Recognition of a bacterial SET domain methyltransferase by a nanobody

The surface covered by this nanobody combines a helix, exposed strands and loops rich in acidic side chains. It belongs to a bacterial SET domain-containing protein-lysine N-methyltransferase. All structures and effects on binding described here come from computer modelling, not measurement.

Target sequence: MDKNLRYPLITGKSRIAGKGAFAGQAIAAKKKLGNMGGEIISYKEAQKRVKKQPGNVLFMVEFDNEDIALDASVNSNALRYINHSCDPNTYMRRAYRKVEFYTLRSVRKGEELTCDYGETHHDGKLPCRCGAKNCRGFI

Starting nanobody: QLQLVESGGGLVQAGGSMRLSCAASRNIEIFVVGWHRQAPGKQRELVAKIGIGGTDYADSVKGRFTISRDNTKNTVYLQMNSLKVEDTAVYYCAAYLPGGTMTYWGQGTQVTVSS

A model of the two together, with the target as the first chain:
């Protein structure tokens, strides 16, 4: 088990989008799932990588500290693959060079983990497949 | 948390021009920043976006709209020329890191083009 994870998480094909993250066991509400893996990089290095990045392979998380970002494209773990939902079962917290995920409610073994990232950067052209009754319809 | 605030909207006659501003609460140099619009009864659509790799425009605005960025002011602009009634919409600024999961949205600014 990845040392940054507090529970077993499984990646696999998602009904929502591409690859997803799934609970490897039942997990109670309000539990820390772990820290996202990756590499803390400078803004200059982030700019360099963004300029060279083909398509969708880059995955970065910014911090309120404007000097750095977490590049989760490298040394990643299952948390990178948590997909969007308009009625999520996790939330993300960013502080002090860490990206953490917590359950909002209890999840069953095998349940896909999801987070509300808001409207995504697909320019409103992709349908949202999260299945929530409050679904915004597009990502 | 990145915050975006749009300004510059209002009423303009067809054929006129208007400039929208999107002010960010922090440095947005590595972000992709875009303008989207939503007309009444329609889905939100991308109008223009700017990133390190360049700019991109919806076909309906090419040649009339120009997106630009001033990183020293953390501000992205949309210059809209030769405005048409069909450009009437709420215009939203949005920003994201390439490959990232988070998209940040402003509250929007109304643009109304009268004939």
């Amino acid at each position: 088990m990845d040392k940054n994870l507090r529970y077993p998480l499984i990646t696999g094909k998602s009904r929502i989008a591409g690859k997803g993250a799934f609970a490897g066991q039942a997990i109670a509400a309000k539990k820390k799932l772990g820290n996202m893996g990756g590499e803390i990089i400078s803004y200059k290095e982030a700019q360099k990588r963004v300029k060279k990045q083909p398509g969708n392979v880059l995955f970065m998380v910014e911090f309120d500290n404007e000097d750095i970002a977490l590049d989760a494209s490298v040394n990643s773990n299952a948390l990178r693959y948590i997909n969007h939902s308009c009625d999520p079962n996790t939330y993300m917290r960013r502080a002090y060079r860490k990206v953490e995920f917590y359950t909002l409610r209890s999840v069953r073994k095998g349940e896909e983990l999801t987070c509300d990232y808001g409207e995504t950067h697909h320019d409103g052209k992709l349908p949202c497949r999260c299945g929530a009754k409050n679904c915004r319809g597009f990502i | 948390q990145l915050q975006l605030v749009e300004s510059g909207g209002g009423l303009v006659q067809a054929g006129g021009s208007m400039r929208l501003s999107c002010a960010a609460s922090r440095n947005i140099e590595i972000f992709v920043v875009g303008w989207h619009r939503q007309a009444p009864g329609k889905q939100r659509e991308l109008v223009a976006k700017i990133g390190i790799g360049g700019t991109d425009y919806a076909d309906s605005v090419k040649g009339r709209f120009t997106i630009s960025r001033d990183n020293t002011k953390n501000t992205v602009y949309l210059q809209m020329n030769s405005l048409k009634v069909e450009d009437t919409a709420v215009y939203y600024c949005a920003a994201y890191l390439p490959g990232g999961t988070m998209t940040y949205w402003g509250q929007g600014t109304q643009v109304t083009v009268s004939s």

Residues are numbered sequentially along each chain, not by an antibody scheme. In the starting model, the binder's CDR1 and CDR2 loops meet the target helix bearing Tyr43, Gln47, Val50 and Lys51. CDR3 lies across target Met60, Val61 and Glu62 and reaches Met92, Tyr117 and His121. Binder Arg44 and Lys49 form salt bridges with target Glu119 and Asp123, respectively. Each design is made from the running best, initially this sequence, and compared with it.

1. R26Y/N27L/G99Y is expected to reduce affinity, so the starting sequence remains the running best. Binder Arg26 originally pairs with target Glu62 and hydrogen-bonds to the Phe63 backbone, while binder Asn27 rests against target Tyr43. In CDR3, Gly99 only grazes the target. The mutant cannot be placed reliably. Losing a positive charge beside an acidic surface is a plausible cost, but the three mutations cannot be judged separately.

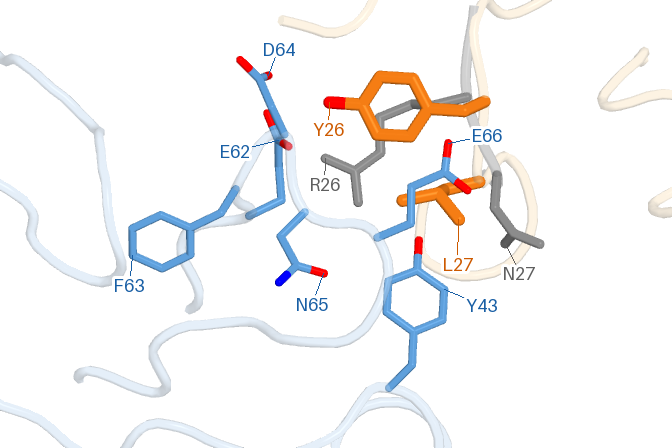
R26Y/N27L is overlaid on the earlier pose, with old side chains gray, new ones orange and target residues, including Tyr43, Glu62 and Phe63, blue. These views use one predicted model apiece and draw its polar contacts as dashes; the text follows the consensus of the predictions, so the two can differ.

2. L97V, in CDR3, is expected to enhance affinity and is carried forward. Leucine contacts target Met60, Val61 and Glu62, and the shorter valine retains Met60 and Glu62. Its β-branched side chain favors an extended backbone, which may suit a position beside a target strand. CDR1 also adjusts: binder Asn27 gains a hydrogen bond to target Asp67, while binder Glu29 loses one to target Gln47.

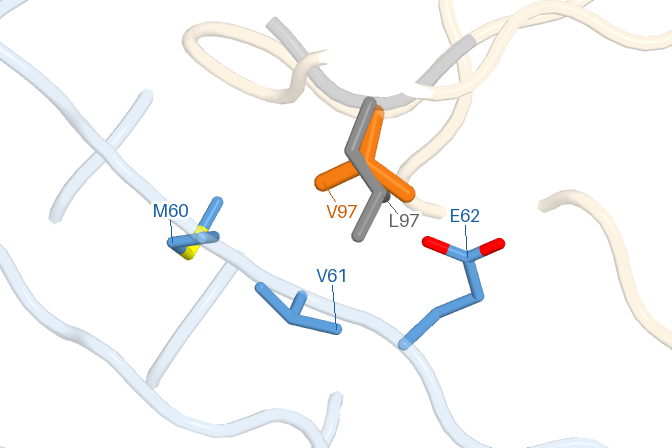
L97V is shown with target Met60, Val61 and Glu62.

3. With T101D, affinity is expected to be sharply reduced, and the mutation is dropped. Thr101 of CDR3 lies against the rings of target Phe59 and Tyr117, whereas the aspartate design has no dependable binding geometry. A likely reason is the cost of stripping water from a carboxylate in these largely nonpolar surroundings.

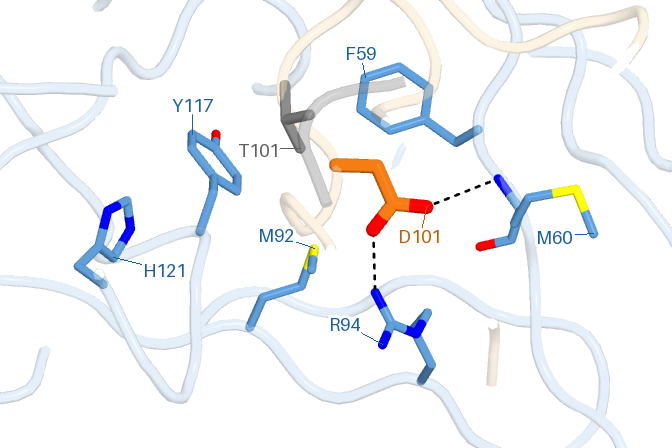
T101D appears among target Phe59, Met92, Tyr117 and His121.

4. V97T/P98T is expected to enhance affinity and becomes the running best. Where valine offers only packing, binder Thr97 hydrogen-bonds to target Glu62 and the Met60 backbone. Binder position 98 trades proline's contact with target Val50 for hydrogen bonds to the backbone of target Leu58 and Met60. Satisfying polar groups along the strand may explain the gain, although the binder also shifts and neither mutation is tested alone.

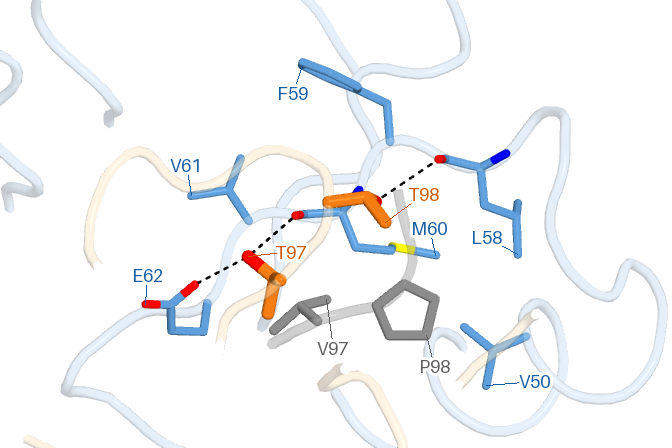
V97T/P98T is drawn with target Val50, Leu58, Met60 and Glu62.

5. For G53L/T97V/T101G, the expectation is enhanced affinity, and all three mutations are kept. In CDR2, Gly53 scarcely reaches the target, but leucine meets target Val50, Lys51 and Pro54, adding nonpolar contact at the end of the helix. Restoring binder Val97 gives up threonine's hydrogen bonds while leaving it against target Met60 and Glu62. Binder position 101 exchanges contact with target Met92 and Tyr117 for a backbone hydrogen bond to His121. The polar group at 97 thus appears dispensable in this combination, though no single mutation can take the credit.

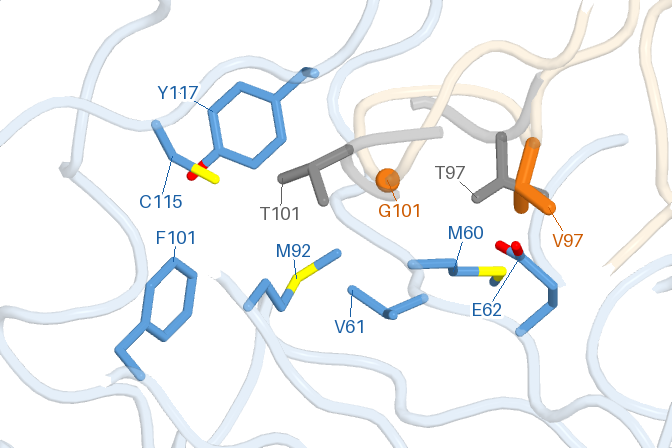
T101G and T97V are shown with target Met60, Glu62, Met92 and Tyr117.

6. Y104H is expected to enhance affinity and joins the running best. Near the end of CDR3, Tyr104 hydrogen-bonds to target Glu62 and Arg94. Histidine keeps the bond and the packing with Glu62 but lets go of Arg94. The smaller ring may fit more comfortably, but the contacts alone do not explain the improvement.

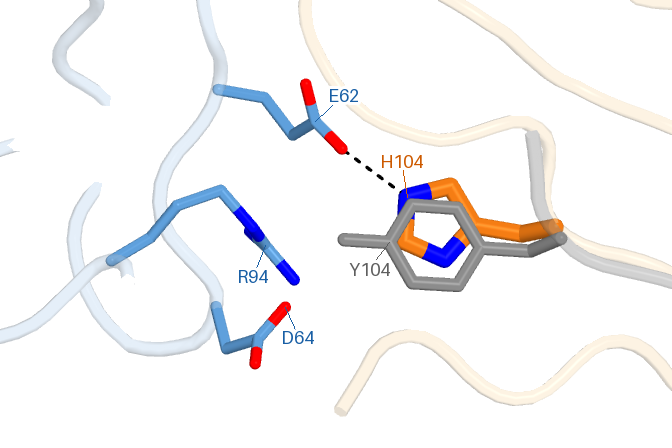
Y104H is seen beside target Glu62, Asp64 and Arg94.

7. I30V/G99E is expected to reduce affinity greatly, leaving the running best unchanged. In CDR1, valine preserves isoleucine's contact with target Tyr43 and adds a backbone hydrogen bond to target Gln47. Binder Glu99, like the glycine before it, makes only glancing contact. The binder shifts, and its Leu53 parts from target Val50. An unpaired negative charge near an acidic surface may be responsible, although its effect is not isolated.

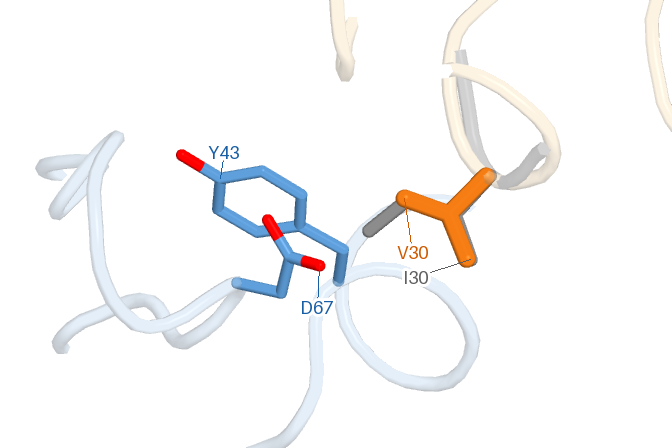
I30V is shown near target Tyr43 and Asp67, with the old binder overlaid on the new pose.

8. M102Y is expected to leave affinity about the same and is not adopted. Met102 of CDR3 touches target Met92 and Tyr117, and its backbone hydrogen-bonds to target Glu62. Tyrosine keeps these interactions, reaches target Arg94 and bonds to the Met92 backbone. However, the salt bridge from binder Arg44 to target Glu119 disappears, perhaps offsetting the local gains.

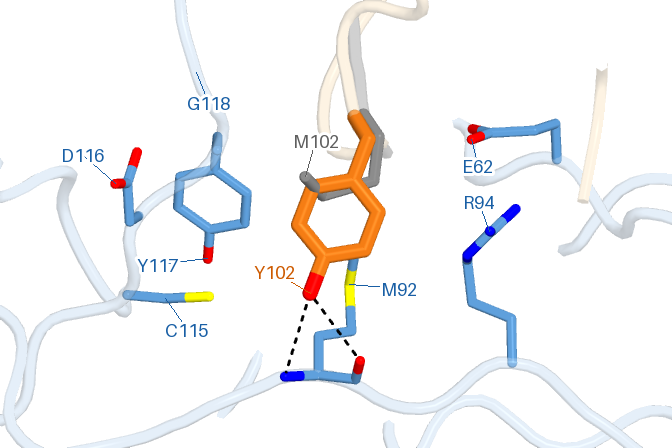
M102Y appears with target Glu62, Met92, Arg94 and Tyr117.

9. Y96W/G100A/M102I, all in CDR3, is expected to reduce affinity substantially and is set aside. Tryptophan retains tyrosine's hydrogen bond to target Asp123 but moves from His121 to Thr120. Alanine touches target Tyr117 and lacks glycine's backbone hydrogen bonds to target Met60 and His121. Isoleucine contacts target Arg94 in place of Met92 and Tyr117, and the backbone bond to Glu62 is lost. Together, these changes suggest that the loop's main chain no longer sits closely against the target.

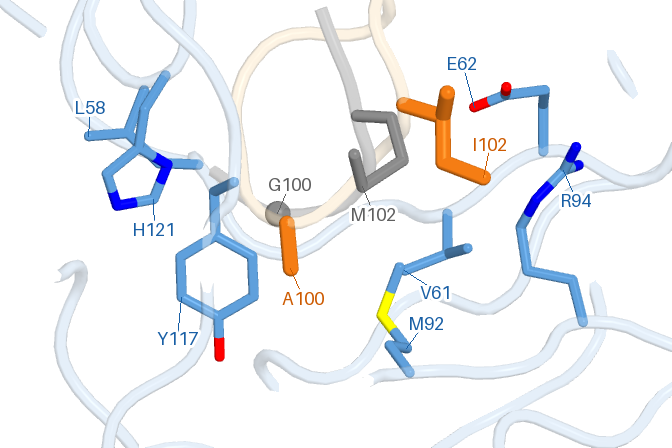
G100A and M102I are drawn with target Glu62, Met92, Arg94, Tyr117 and His121.

10. G100I is expected to reduce affinity, so glycine stays. Isoleucine reaches target Met36, Phe59, Val61, Arg80 and Tyr117 and preserves the backbone bond to Met60. The bond to target His121 is lost at this position, although binder Gly99 gains one. The added packing brings no net benefit, possibly because the loop needs a backbone conformation that glycine adopts most easily.

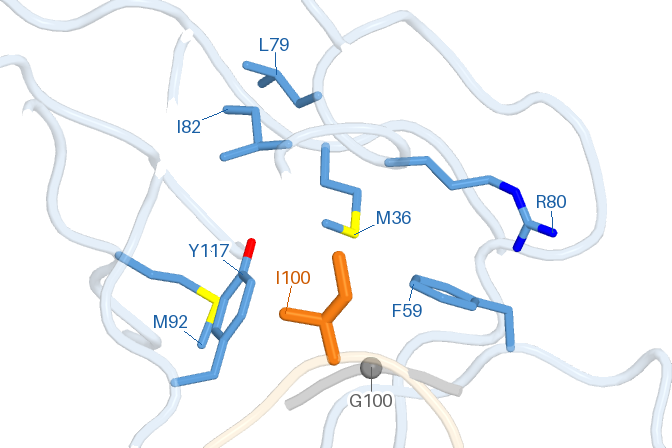
G100I is shown among target Met36, Phe59, Arg80 and Tyr117.

11. From G100N/T103E, reduced affinity is expected, and neither mutation is retained. Binder Asn100 only brushes the target, without glycine's backbone bonds. Binder Thr103 pairs its backbone with that of target Tyr117; glutamate instead bonds to target Thr120 and the Glu119 backbone, bringing its charge close to the Glu119 carboxylate. Both lost backbone pairing and charge repulsion could contribute.

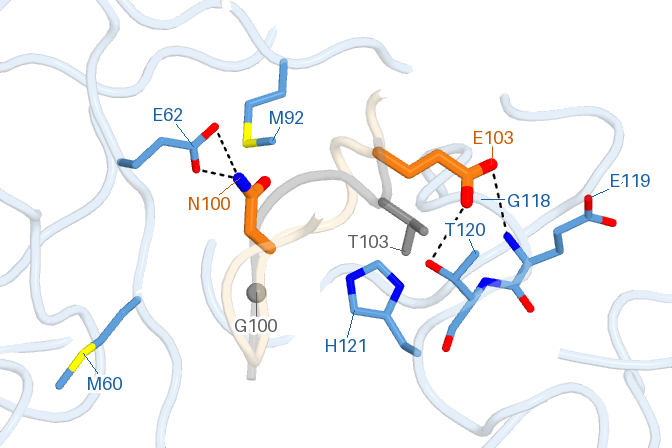
G100N/T103E appears with target Met60, Glu119, Thr120 and His121.

12. Y96N/T98Q is expected to reduce affinity severely, and the running best stands. Binder Tyr96 leans on target His121 and hydrogen-bonds to Asp123, whereas the shorter asparagine hardly reaches His121. At binder position 98, glutamine still touches target Leu58 but loses threonine's packing and backbone pairing with Met60. Binder Arg26 also gives up bonds to target Tyr43 and Asp64. Either mutation could account for the decline.

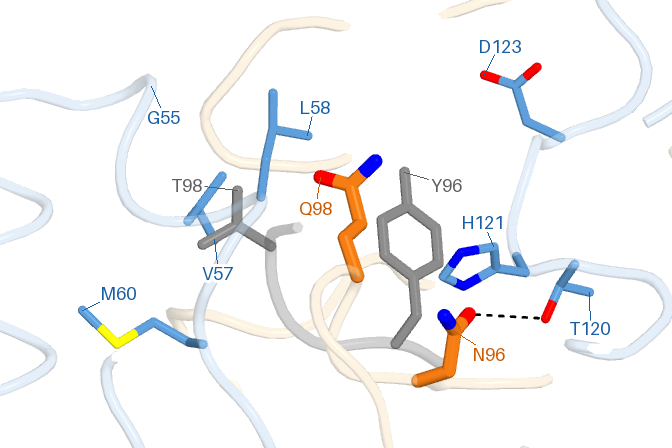
Y96N/T98Q is shown with target Leu58, Met60, His121 and Asp123.

13. G100S is expected to reduce affinity by a wide margin and is discarded. Glycine's backbone bonds to target Met60 and His121, but with serine the model finds no trustworthy placement for the binder. Since this small side chain fares worse than isoleucine, bulk alone cannot explain the preference for glycine.

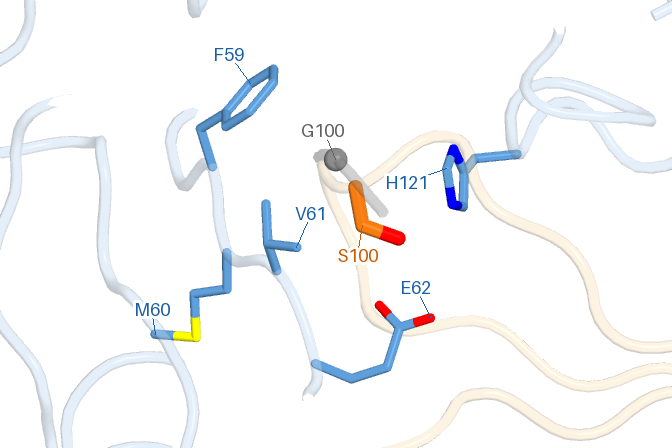
G100S is overlaid on the earlier pose beside target Phe59, Met60, Val61 and His121.

14. With G100Y, affinity is expected to be reduced, and the running best is unchanged. Tyrosine contacts the same target residues as isoleucine, keeps the backbone bond to target Met60 and adds a bond to the Arg80 backbone. The bond to target His121 again passes to binder Gly99, and binder Tyr96 loses its bond to target Asp123. There is evidently room for a ring, but accommodating it may disturb the rest of the loop.

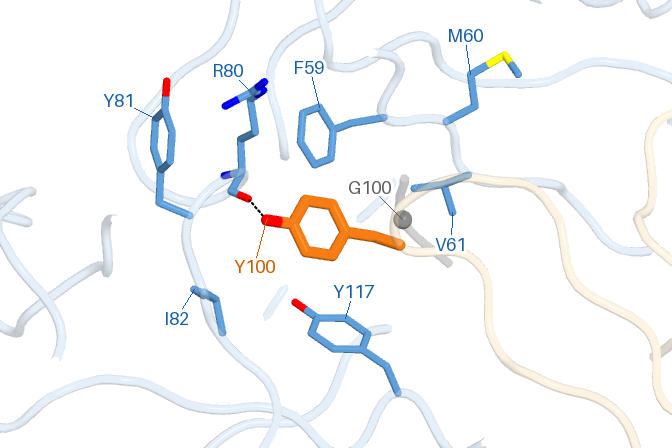
G100Y is drawn among target Phe59, Met60, Val61, Arg80 and Tyr117.

15. R26G/I30L is expected to reduce affinity strongly and is not kept. In the running best, binder Arg26 forms a salt bridge with target Asp67 and hydrogen-bonds to Tyr43 and the backbone of Phe63, Asp64 and Glu66. Binder Ile30 sits against target Tyr43. The mutant yields no reliable complex. Removal of the arginine's network is the likelier cause, though a contribution from leucine cannot be excluded.

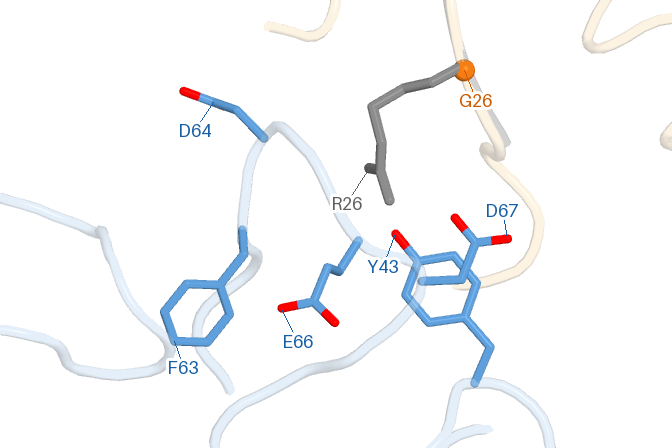
R26G is overlaid on the earlier pose with target Tyr43, Phe63, Asp64, Glu66 and Asp67.

The best design overall is design 6, which carries G53L/L97V/P98T/T101G/Y104H. Together these mutations are expected to enhance affinity greatly over the start, and the interface is predicted with confidence.

Final nanobody: QLQLVESGGGLVQAGGSMRLSCAASRNIEIFVVGWHRQAPGKQRELVAKIGILGTDYADSVKGRFTISRDNTKNTVYLQMNSLKVEDTAVYYCAAYVTGGGMTHWGQGTQVTVSS

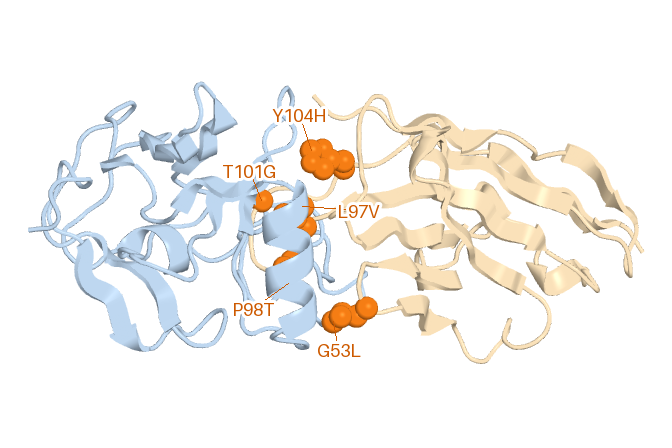
The whole final complex is shown with the target pale blue, the binder pale orange and side chains that differ from the start as orange spheres.

The predictions favor a binder whose CDR3 backbone hydrogen-bonds directly to target Met60, Glu62, Tyr117 and His121. In the binder, this goes with compact β-branched residues at 97 and 98 and with glycine at 100, where every replacement tried fares worse. Gly101 and a nonpolar Leu53 against the target helix belong to the favored combination, though their separate contributions are unknown. Binder position 104 prefers histidine to tyrosine beside target Glu62, and 102 accepts methionine or tyrosine against target Met92 and Tyr117.

Around this core, the predictions favor keeping binder Arg26 at the acidic loop around target Asp67, and binder Tyr96 at target His121 and Asp123, although both inferences rest on combined mutations. They disfavor new acidic side chains in CDR3, most clearly at 101 and possibly at 99 and 103, and extra side-chain packing gained at the expense of the loop's backbone fit.